A phenylalanine on one of the target's helices lies at the heart of this binding site, among other aromatic rings, polar side chains and stretches of loop. The target is a Bacteroidota cAMP-binding domain, of the kind found in CRP or the regulatory subunits of cAMP-dependent protein kinases.

Target sequence: MAKELIDHFRNYIALDTEEAEQIMGFFQSKNCRKREELVATGTKSKFHFFVVKGCLRMFFTDQKGNEQTIQFAIENWWLTDYFAFENQMTMGFTIQALEQTNVFQITYKDQEKLLKQFPKLERYFRLIYQRAYSASQLRTKYFYDFSREEFYHHFNDNFPEFTRRIPQHILASFLNMTPEYLSEIKSKKRS

Starting nanobody (VHH): QVQLVESGGGSVQAGGSLRLSCAASGSISSLFIAGWFRQAPGKEREGVAALLVKSGIQYYANSVKGRFTVSLDNAKNTVYLQMNSLKPEDTALYYCAAGGRGALITGRRSSMQYWGQGTQVTVSA

Structure prediction before any mutation:
């Protein structure tokens, strides 16, 4: 049950069996159906989510009523609205399961207690956040360096399983293009 | 470089209203998030309200939702906090803060790059 999260921690820090058992006591397991909203914009930020199996997205609805997807999380990724979570504010975004998804979830208070009791997890989260931030910087650079078609092909070439897994309209939103344009790109043979 | 200067603090009776202003010396449009934090005596600094500069997405502490409104005037380079139905527990030193992409990603208070010096709000019973 807790093996996936503990194995993931162990990729970065040393944990014995007793520590692993104590750490998992801070987390709740949750099963989510496809399209289930784990938390909606404007509601309380409560949880930081770790994906055991499945896929989450984070999105907002713009002034025109269009959903704009800004982030995904698949197996072994963390997701929340970090500004809302860290500051205990209302959510600026909605988090939704894109398929049947299993997560571990932890409250802000319990995460603070966890890090106080197990300080080596501070290093773990620093490394995870650095990796997430580096990916965000690369995505920003790609918007400057590539056309949207080139960006799709570069992303798809490096993450083909991910791009096939995500519904097309949501992937298009993430790549900042229309679903129709993405469909045109996918139907063309790349020179 | 951004400098933030708050104004509009003062004393008011419970049920009253105040409007805080935060004027930025540099372009606030180059930042990703701006907003307000507060600190009452003997308490830790807490978030009050914030917004994402480009999208206008708003964040509110649960204790102020429905009573406070954060807004941005890009032309005046100014962030506002409209505070209605004020309560004695809203008494605090209010800080304007702004941050770049890092603050959006991590959410940590230490990721806010720019802070004002604060303006006092006192709400009497």

Numbering runs sequentially along each chain, without an antibody scheme. All structures, and whether each change helps or harms binding, are computed predictions untested by experiment.

That phenylalanine is target Phe83, contacted at the start by binder Ile33, Ala50, Tyr59 and Met112. Every substitution below is in the binder. Each mutant is built on the running best and compared with it, and its substitutions carry forward only if it takes over.

Problem: What happens with phenylalanine in place of Tyr59 in CDR2 and methionine in place of Gly102 in CDR3?

Solution: The modelled interface deteriorates sharply, and the mutant cannot be placed reliably. Tyr59 hydrogen-bonds to target Asp81 and rests against Asp81, Phe83, Ala84, Met89 and Gly92, whereas Gly102 only grazes target Tyr133. Phenylalanine lacks the bonding hydroxyl, a plausible cause, though methionine may share the blame.

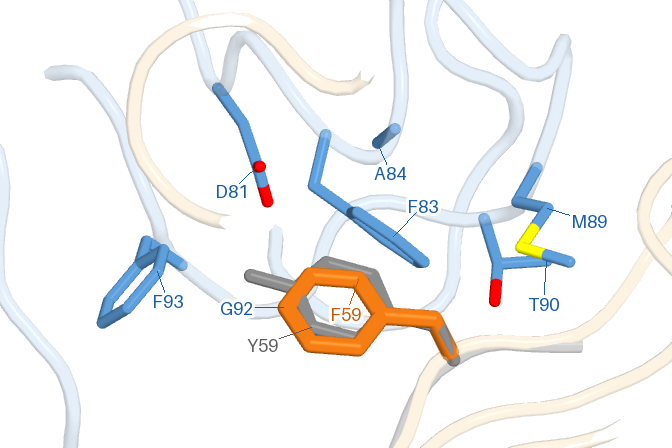
Phenylalanine in place of Tyr59 near target Asp81 and Phe83, with the old side chain gray, the new one orange and target residues blue. These views use one predicted model apiece and draw its polar contacts as dashes; the text follows the consensus of the predictions, so the two can differ.

Problem: How does the binder fare with threonine in place of Tyr59, plus asparagine for Ala103 and leucine for Arg109 in CDR3?

Solution: It is predicted to bind far more weakly, with no dependable bound structure. Ala103 and Arg109 only brush target Phe83 and Asn87, respectively. Suspicion therefore falls on losing the broad tyrosine ring, although the effects are not separated.

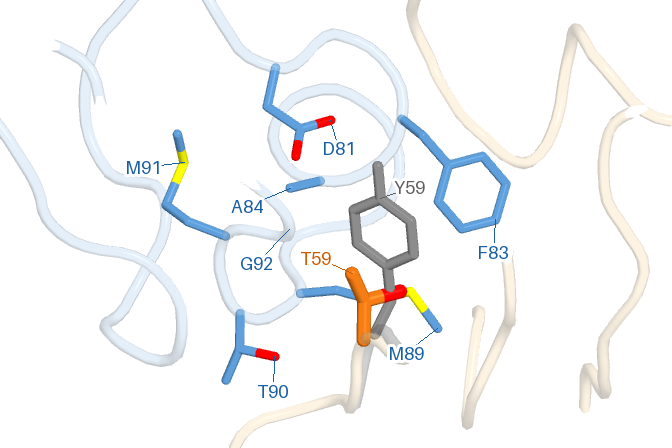
Threonine in place of Tyr59, overlaid on the earlier pose near target Asp81 and Phe83.

Problem: What if CDR3 carries leucines in place of Arg101 and Gly102, and valine in place of Ile105?

Solution: Predicted binding is about unchanged, so the starting design remains the running best. Leu101 trades arginine's faint contacts with target Ser136 and Thr140 for packing against Tyr133 and Ser136. Leu102 also leans on target Tyr133, and Val105 preserves isoleucine's contact with that ring. Extra nonpolar contact here brings no evident net gain.

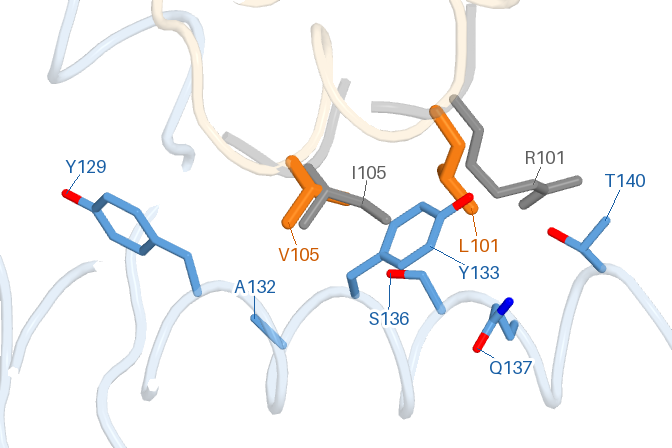
Valine in place of Ile105 and leucine in place of Arg101, near target Tyr133, Ser136 and Thr140.

Problem: What does phenylalanine in place of Ile105 do?

Solution: The mutant greatly underperforms in silico. Isoleucine lies against target Tyr133, and another ring might seem a natural partner, yet no trustworthy complex emerges. Since the smaller valine is tolerated, the rigid ring probably fits the available space poorly.

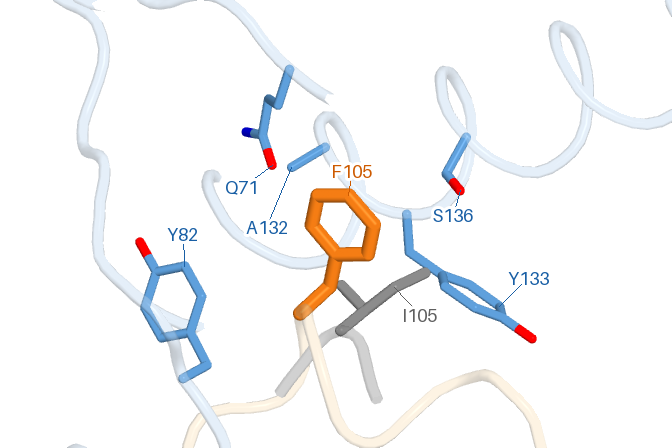
Phenylalanine in place of Ile105, near target Tyr82, Tyr133 and Ser136.

Problem: How does phenylalanine in place of Leu52 in CDR2 affect binding?

Solution: It is predicted to impair binding severely. Leucine only just reaches target Phe93, and the mutant's placement is uncertain. A light contact need not mean spare room, and the ring may crowd its neighbours.

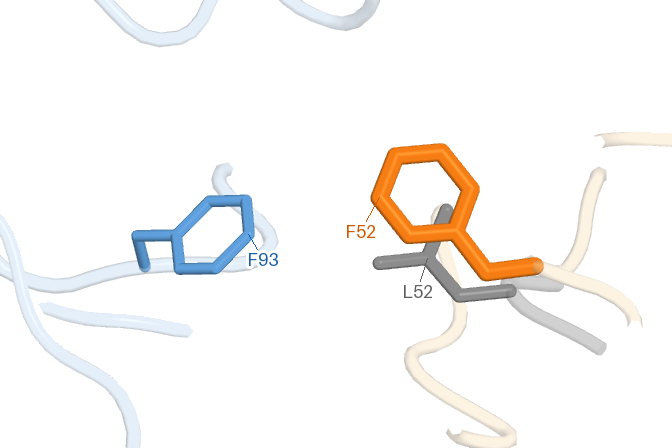
Phenylalanine in place of Leu52, beside target Phe93.

Problem: What follows from threonine in place of Arg108 in CDR3?

Solution: The modelled interface deteriorates greatly, leaving no reliable arrangement. Arginine makes only glancing contact with target Glu86, so contacts alone do not explain this. Lost attraction between opposite charges is one possibility.

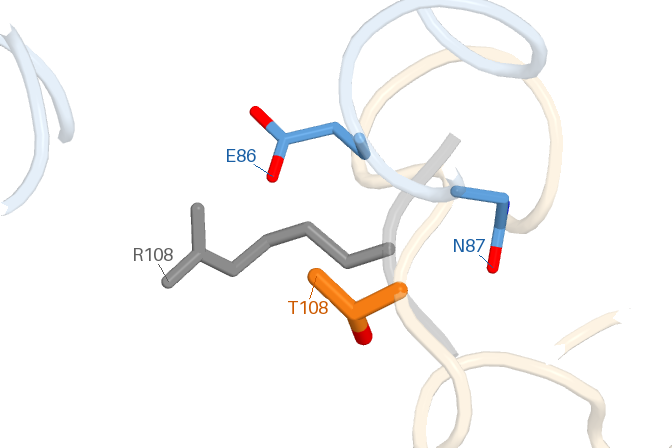
Threonine in place of Arg108, near target Glu86 and Asn87.

Problem: What does phenylalanine in place of Leu104 in CDR3 do?

Solution: The mutant is predicted to bind more tightly and becomes the running best. Leucine merely skims target Phe83, whereas phenylalanine settles against both Phe83 and Phe93. The larger, flat side chain seems to suit this aromatic patch, outweighing a contact lost between binder Ser55 and target Phe60.

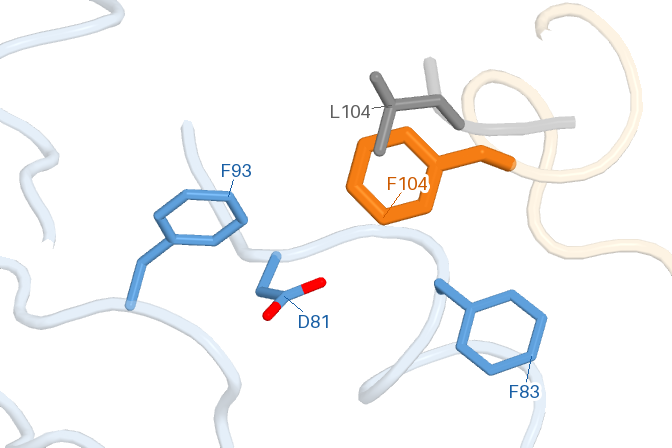
Phenylalanine in place of Leu104, near target Asp81, Phe83 and Phe93.

Problem: With Phe104 retained, what comes of tyrosine in place of Gly107 in CDR3?

Solution: This mutant underperforms badly in silico and has no well-defined placement. The backbone of Gly107 hydrogen-bonds to target Asn87. Glycine permits close approaches and unusual backbone angles, either of which a bulky side chain could prevent.

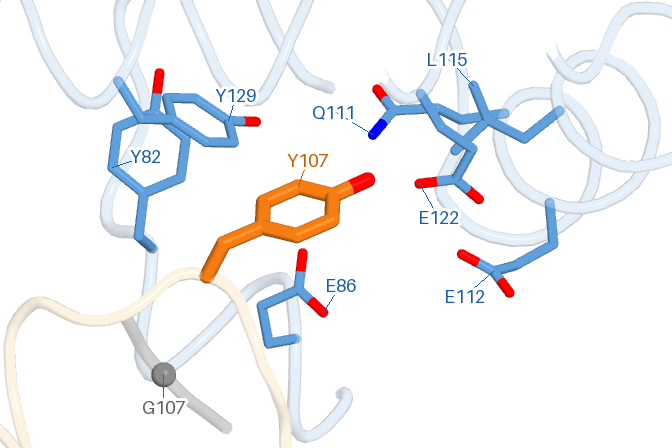
Tyrosine in place of Gly107, overlaid on the earlier pose near target Tyr82, Glu86 and Tyr129.

Problem: What if CDR2 has arginine in place of Ser55 and leucine in place of Tyr59?

Solution: Much weaker binding is predicted, and the new contacts cannot be assigned. Ser55 has no lasting contact to lose, while Tyr59 now also touches target Met91. Leucine is hydrophobic but cannot supply the hydrogen bond to target Asp81. That loss probably matters, though arginine may contribute.

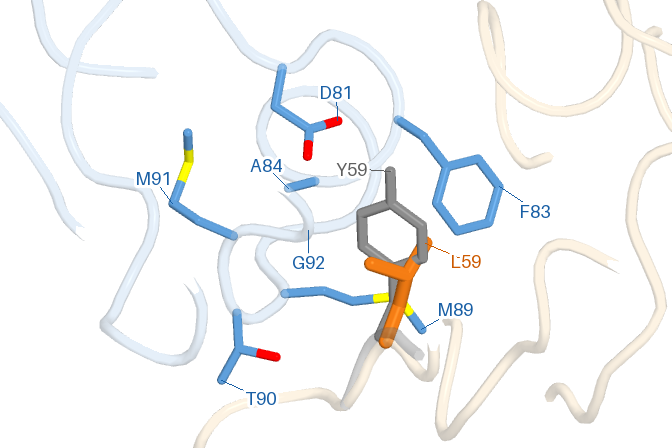
Leucine in place of Tyr59, overlaid on the earlier pose near target Asp81 and Met91.

Problem: How does the binder respond to valine in place of Ile105 and proline in place of Gly107?

Solution: The pair is predicted to impair binding greatly. The original residues meet target Tyr133 and Asn87, respectively, but the mutant yields no credible complex. Valine is tolerated in an earlier combination, making proline the likelier culprit: it restricts the backbone and lacks an amide hydrogen.

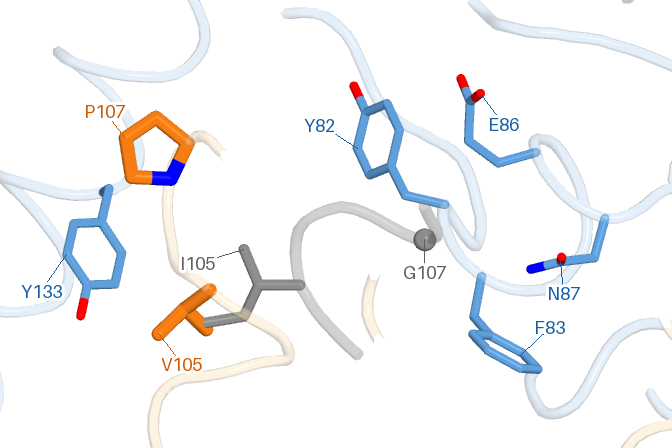
Proline in place of Gly107 and valine in place of Ile105, overlaid on the earlier pose near target Asn87 and Tyr133.

Problem: What results from serine in place of Ala50 and arginine in place of Tyr59, both in CDR2?

Solution: The modelled interface deteriorates severely, and its geometry becomes uncertain. Both original residues lie against target Phe83. Arginine could in principle pair with target Asp81, but these more polar replacements probably cover the neighbouring nonpolar surface poorly.

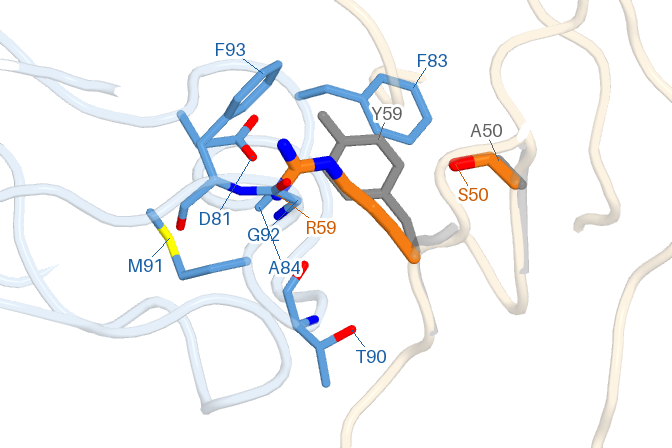
Arginine in place of Tyr59 and serine in place of Ala50, overlaid on the earlier pose near target Asp81 and Phe83.

Problem: What happens with threonine in place of Ser55 and glutamate in place of Ile105?

Solution: The modelled interface improves, and both substitutions join the running best. Threonine, with its extra methyl group, restores the contact with target Phe60. Glutamate exchanges isoleucine's packing against target Tyr133 for a hydrogen bond to the hydroxyl-bearing Ser136. Either or both could account for the gain.

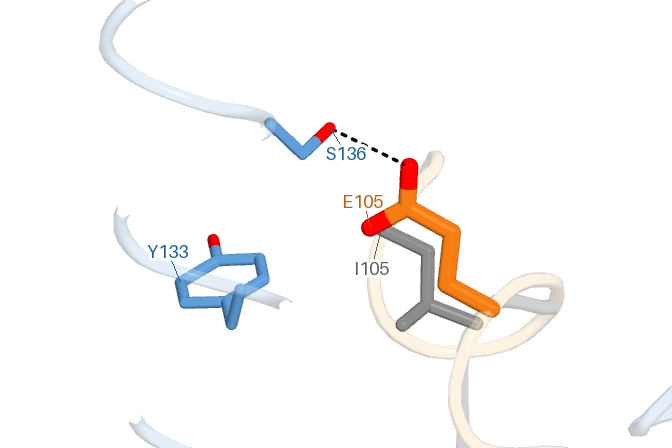
Glutamate in place of Ile105, near target Tyr133 and Ser136.

Problem: How does tryptophan in place of Ile57 in CDR2 fare?

Solution: The mutant is predicted to bind far more weakly, with no settled position on the target. Isoleucine nestles among target Phe60, Gly92 and Phe93. That space is probably too tight for tryptophan's double ring.

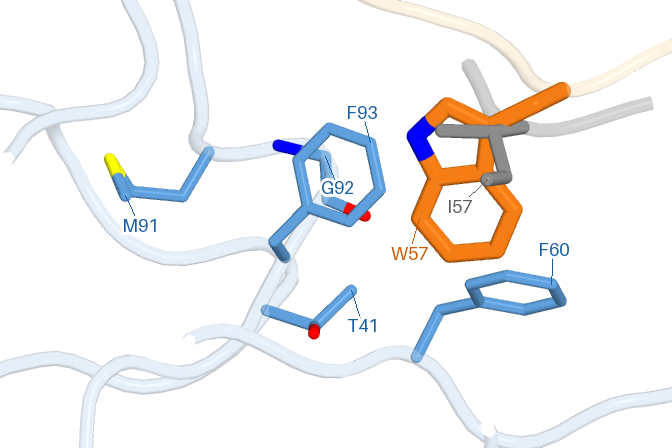
Tryptophan in place of Ile57, near target Phe60, Gly92 and Phe93.

Problem: What about valine in place of Leu52 and phenylalanine in place of Gly107?

Solution: In silico, the mutant underperforms by a wide margin and cannot be positioned with confidence. Leu52 lightly touches target Phe93, while Gly107 bonds to target Asn87. The result fits a need for glycine at 107, although shortening residue 52 may also hurt.

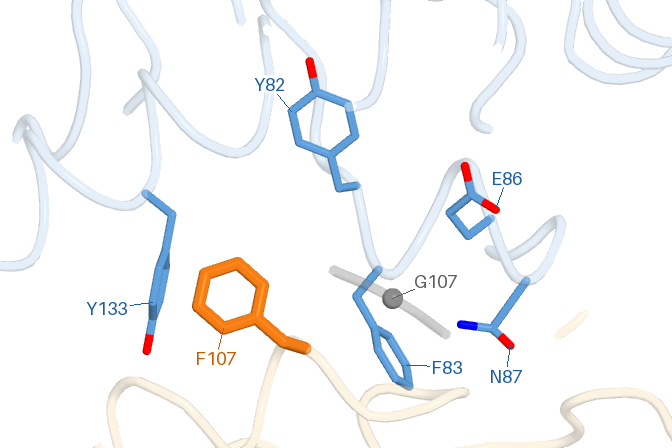
Phenylalanine in place of Gly107, overlaid on the earlier pose near target Glu86 and Asn87.

Problem: What follows from alanine in place of Phe32 in CDR1, with lysines in place of Arg101 and Arg109?

Solution: This mutant outperforms the running best in silico and replaces it. Where Arg101 grazes target Ser136, Lys101 hydrogen-bonds to target Thr140, and binder Leu52 now sits more fully against target Phe93. Residue 32 still makes no persistent contact, and residue 109 still only brushes target Asn87. The new bond is a plausible contributor, but no substitution is tested alone.

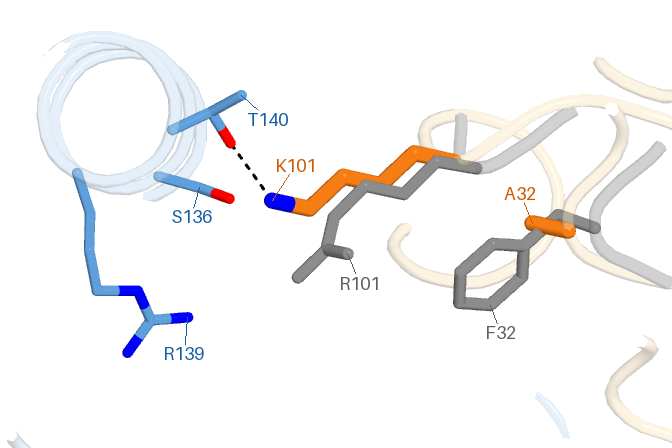
Lysine in place of Arg101 and alanine in place of Phe32, with target Ser136, Arg139 and Thr140.

Problem: What if the binder has alanine in place of Glu105 and aspartate in place of Lys109?

Solution: These substitutions are predicted to impair binding severely, leaving the complex ill defined. Alanine's side chain cannot keep the hydrogen bond to target Ser136, and aspartate reverses the charge beside target Asn87. Either could be responsible.

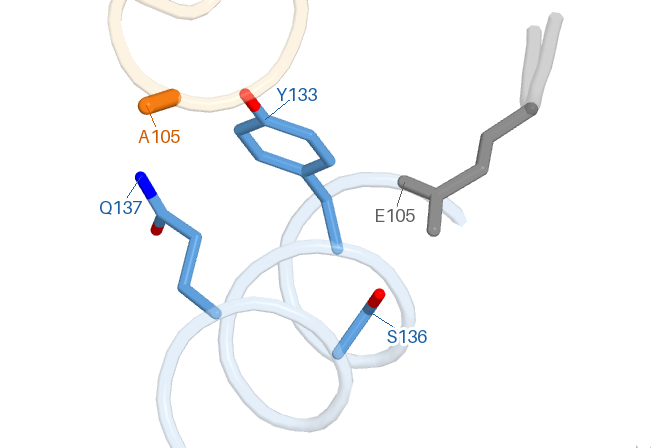
Alanine in place of Glu105, overlaid on the earlier pose near target Tyr133 and Ser136.

Problem: What does aspartate in place of Glu105 do?

Solution: The modelled interface deteriorates sharply, with no reliable structure to inspect. Aspartate keeps the charge but is one methylene shorter. It may fall short of target Ser136, leaving an unsatisfied charge without the nonpolar contact that isoleucine or valine offers.

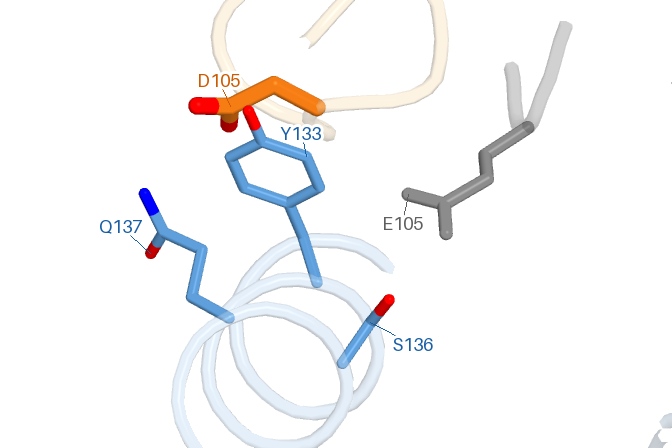
Aspartate in place of Glu105, overlaid on the earlier pose near target Ser136 and Gln137.

Problem: How does alanine in place of Tyr59 affect binding?

Solution: The mutant is predicted to bind much more weakly, and its placement is unresolved. Alanine removes both the hydroxyl that bonds to target Asp81 and the ring that covers the surrounding residues. This lone substitution supports the inference that losing tyrosine also harms the earlier combinations.

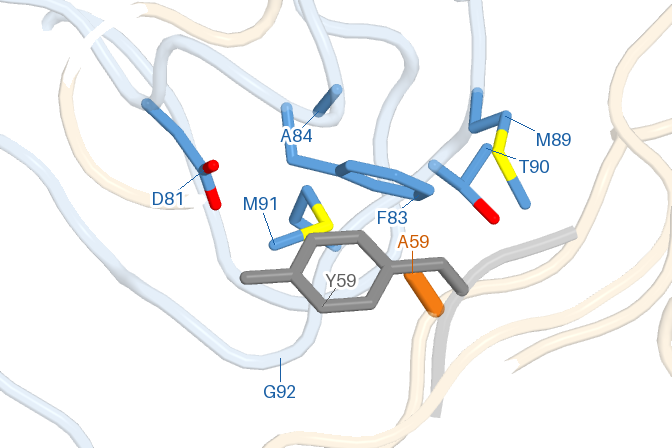
Alanine in place of Tyr59, near target Asp81, Phe83 and Met89.

The overall best design carries Ala32, Thr55, Lys101, Phe104, Glu105 and Lys109. It far outperforms the start in silico, and its interface is predicted with confidence.

Final sequence: QVQLVESGGGSVQAGGSLRLSCAASGSISSLAIAGWFRQAPGKEREGVAALLVKTGIQYYANSVKGRFTVSLDNAKNTVYLQMNSLKPEDTALYYCAAGGKGAFETGRKSSMQYWGQGTQVTVSA

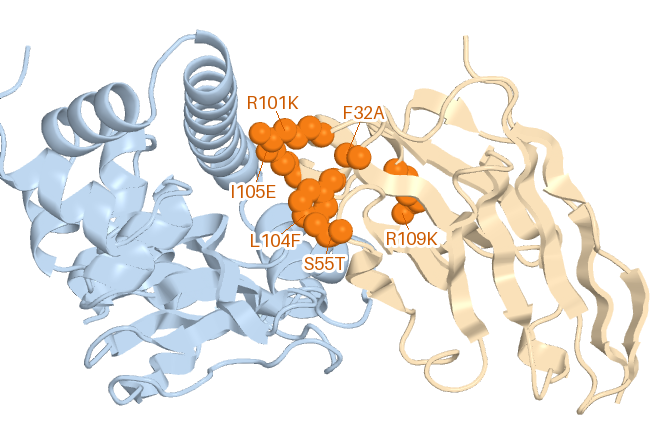
The final complex, with the target pale blue, the binder pale orange and side chains that differ from the start as orange spheres.

The predictions favor a binder that covers the target's aromatic patch with closely fitted side chains. Binder Ile33, Ala50, Tyr59 and Phe104 surround target Phe83; binder Leu52, Ile57 and Phe104 meet target Phe93; and binder Thr55 and Ile57 cover target Phe60. Tyrosine is preferred at 59, where it offers both a ring and a hydrogen bond to target Asp81.

Around this core, the models favor long polar side chains, with Lys101 reaching target Thr140 and Glu105 reaching target Ser136, though each arrives alongside other substitutions. They also retain hydrogen bonds involving the backbone, from binder Tyr60, Lys65 and Gly107 to target Thr90, Gly42 and Asn87, respectively.

The predictions argue against replacing Tyr59 or Gly107, shortening Glu105 to aspartate, or exchanging Arg108 for threonine. Added aromatic bulk is favored at 104, but is best avoided at 52, 57 and 105.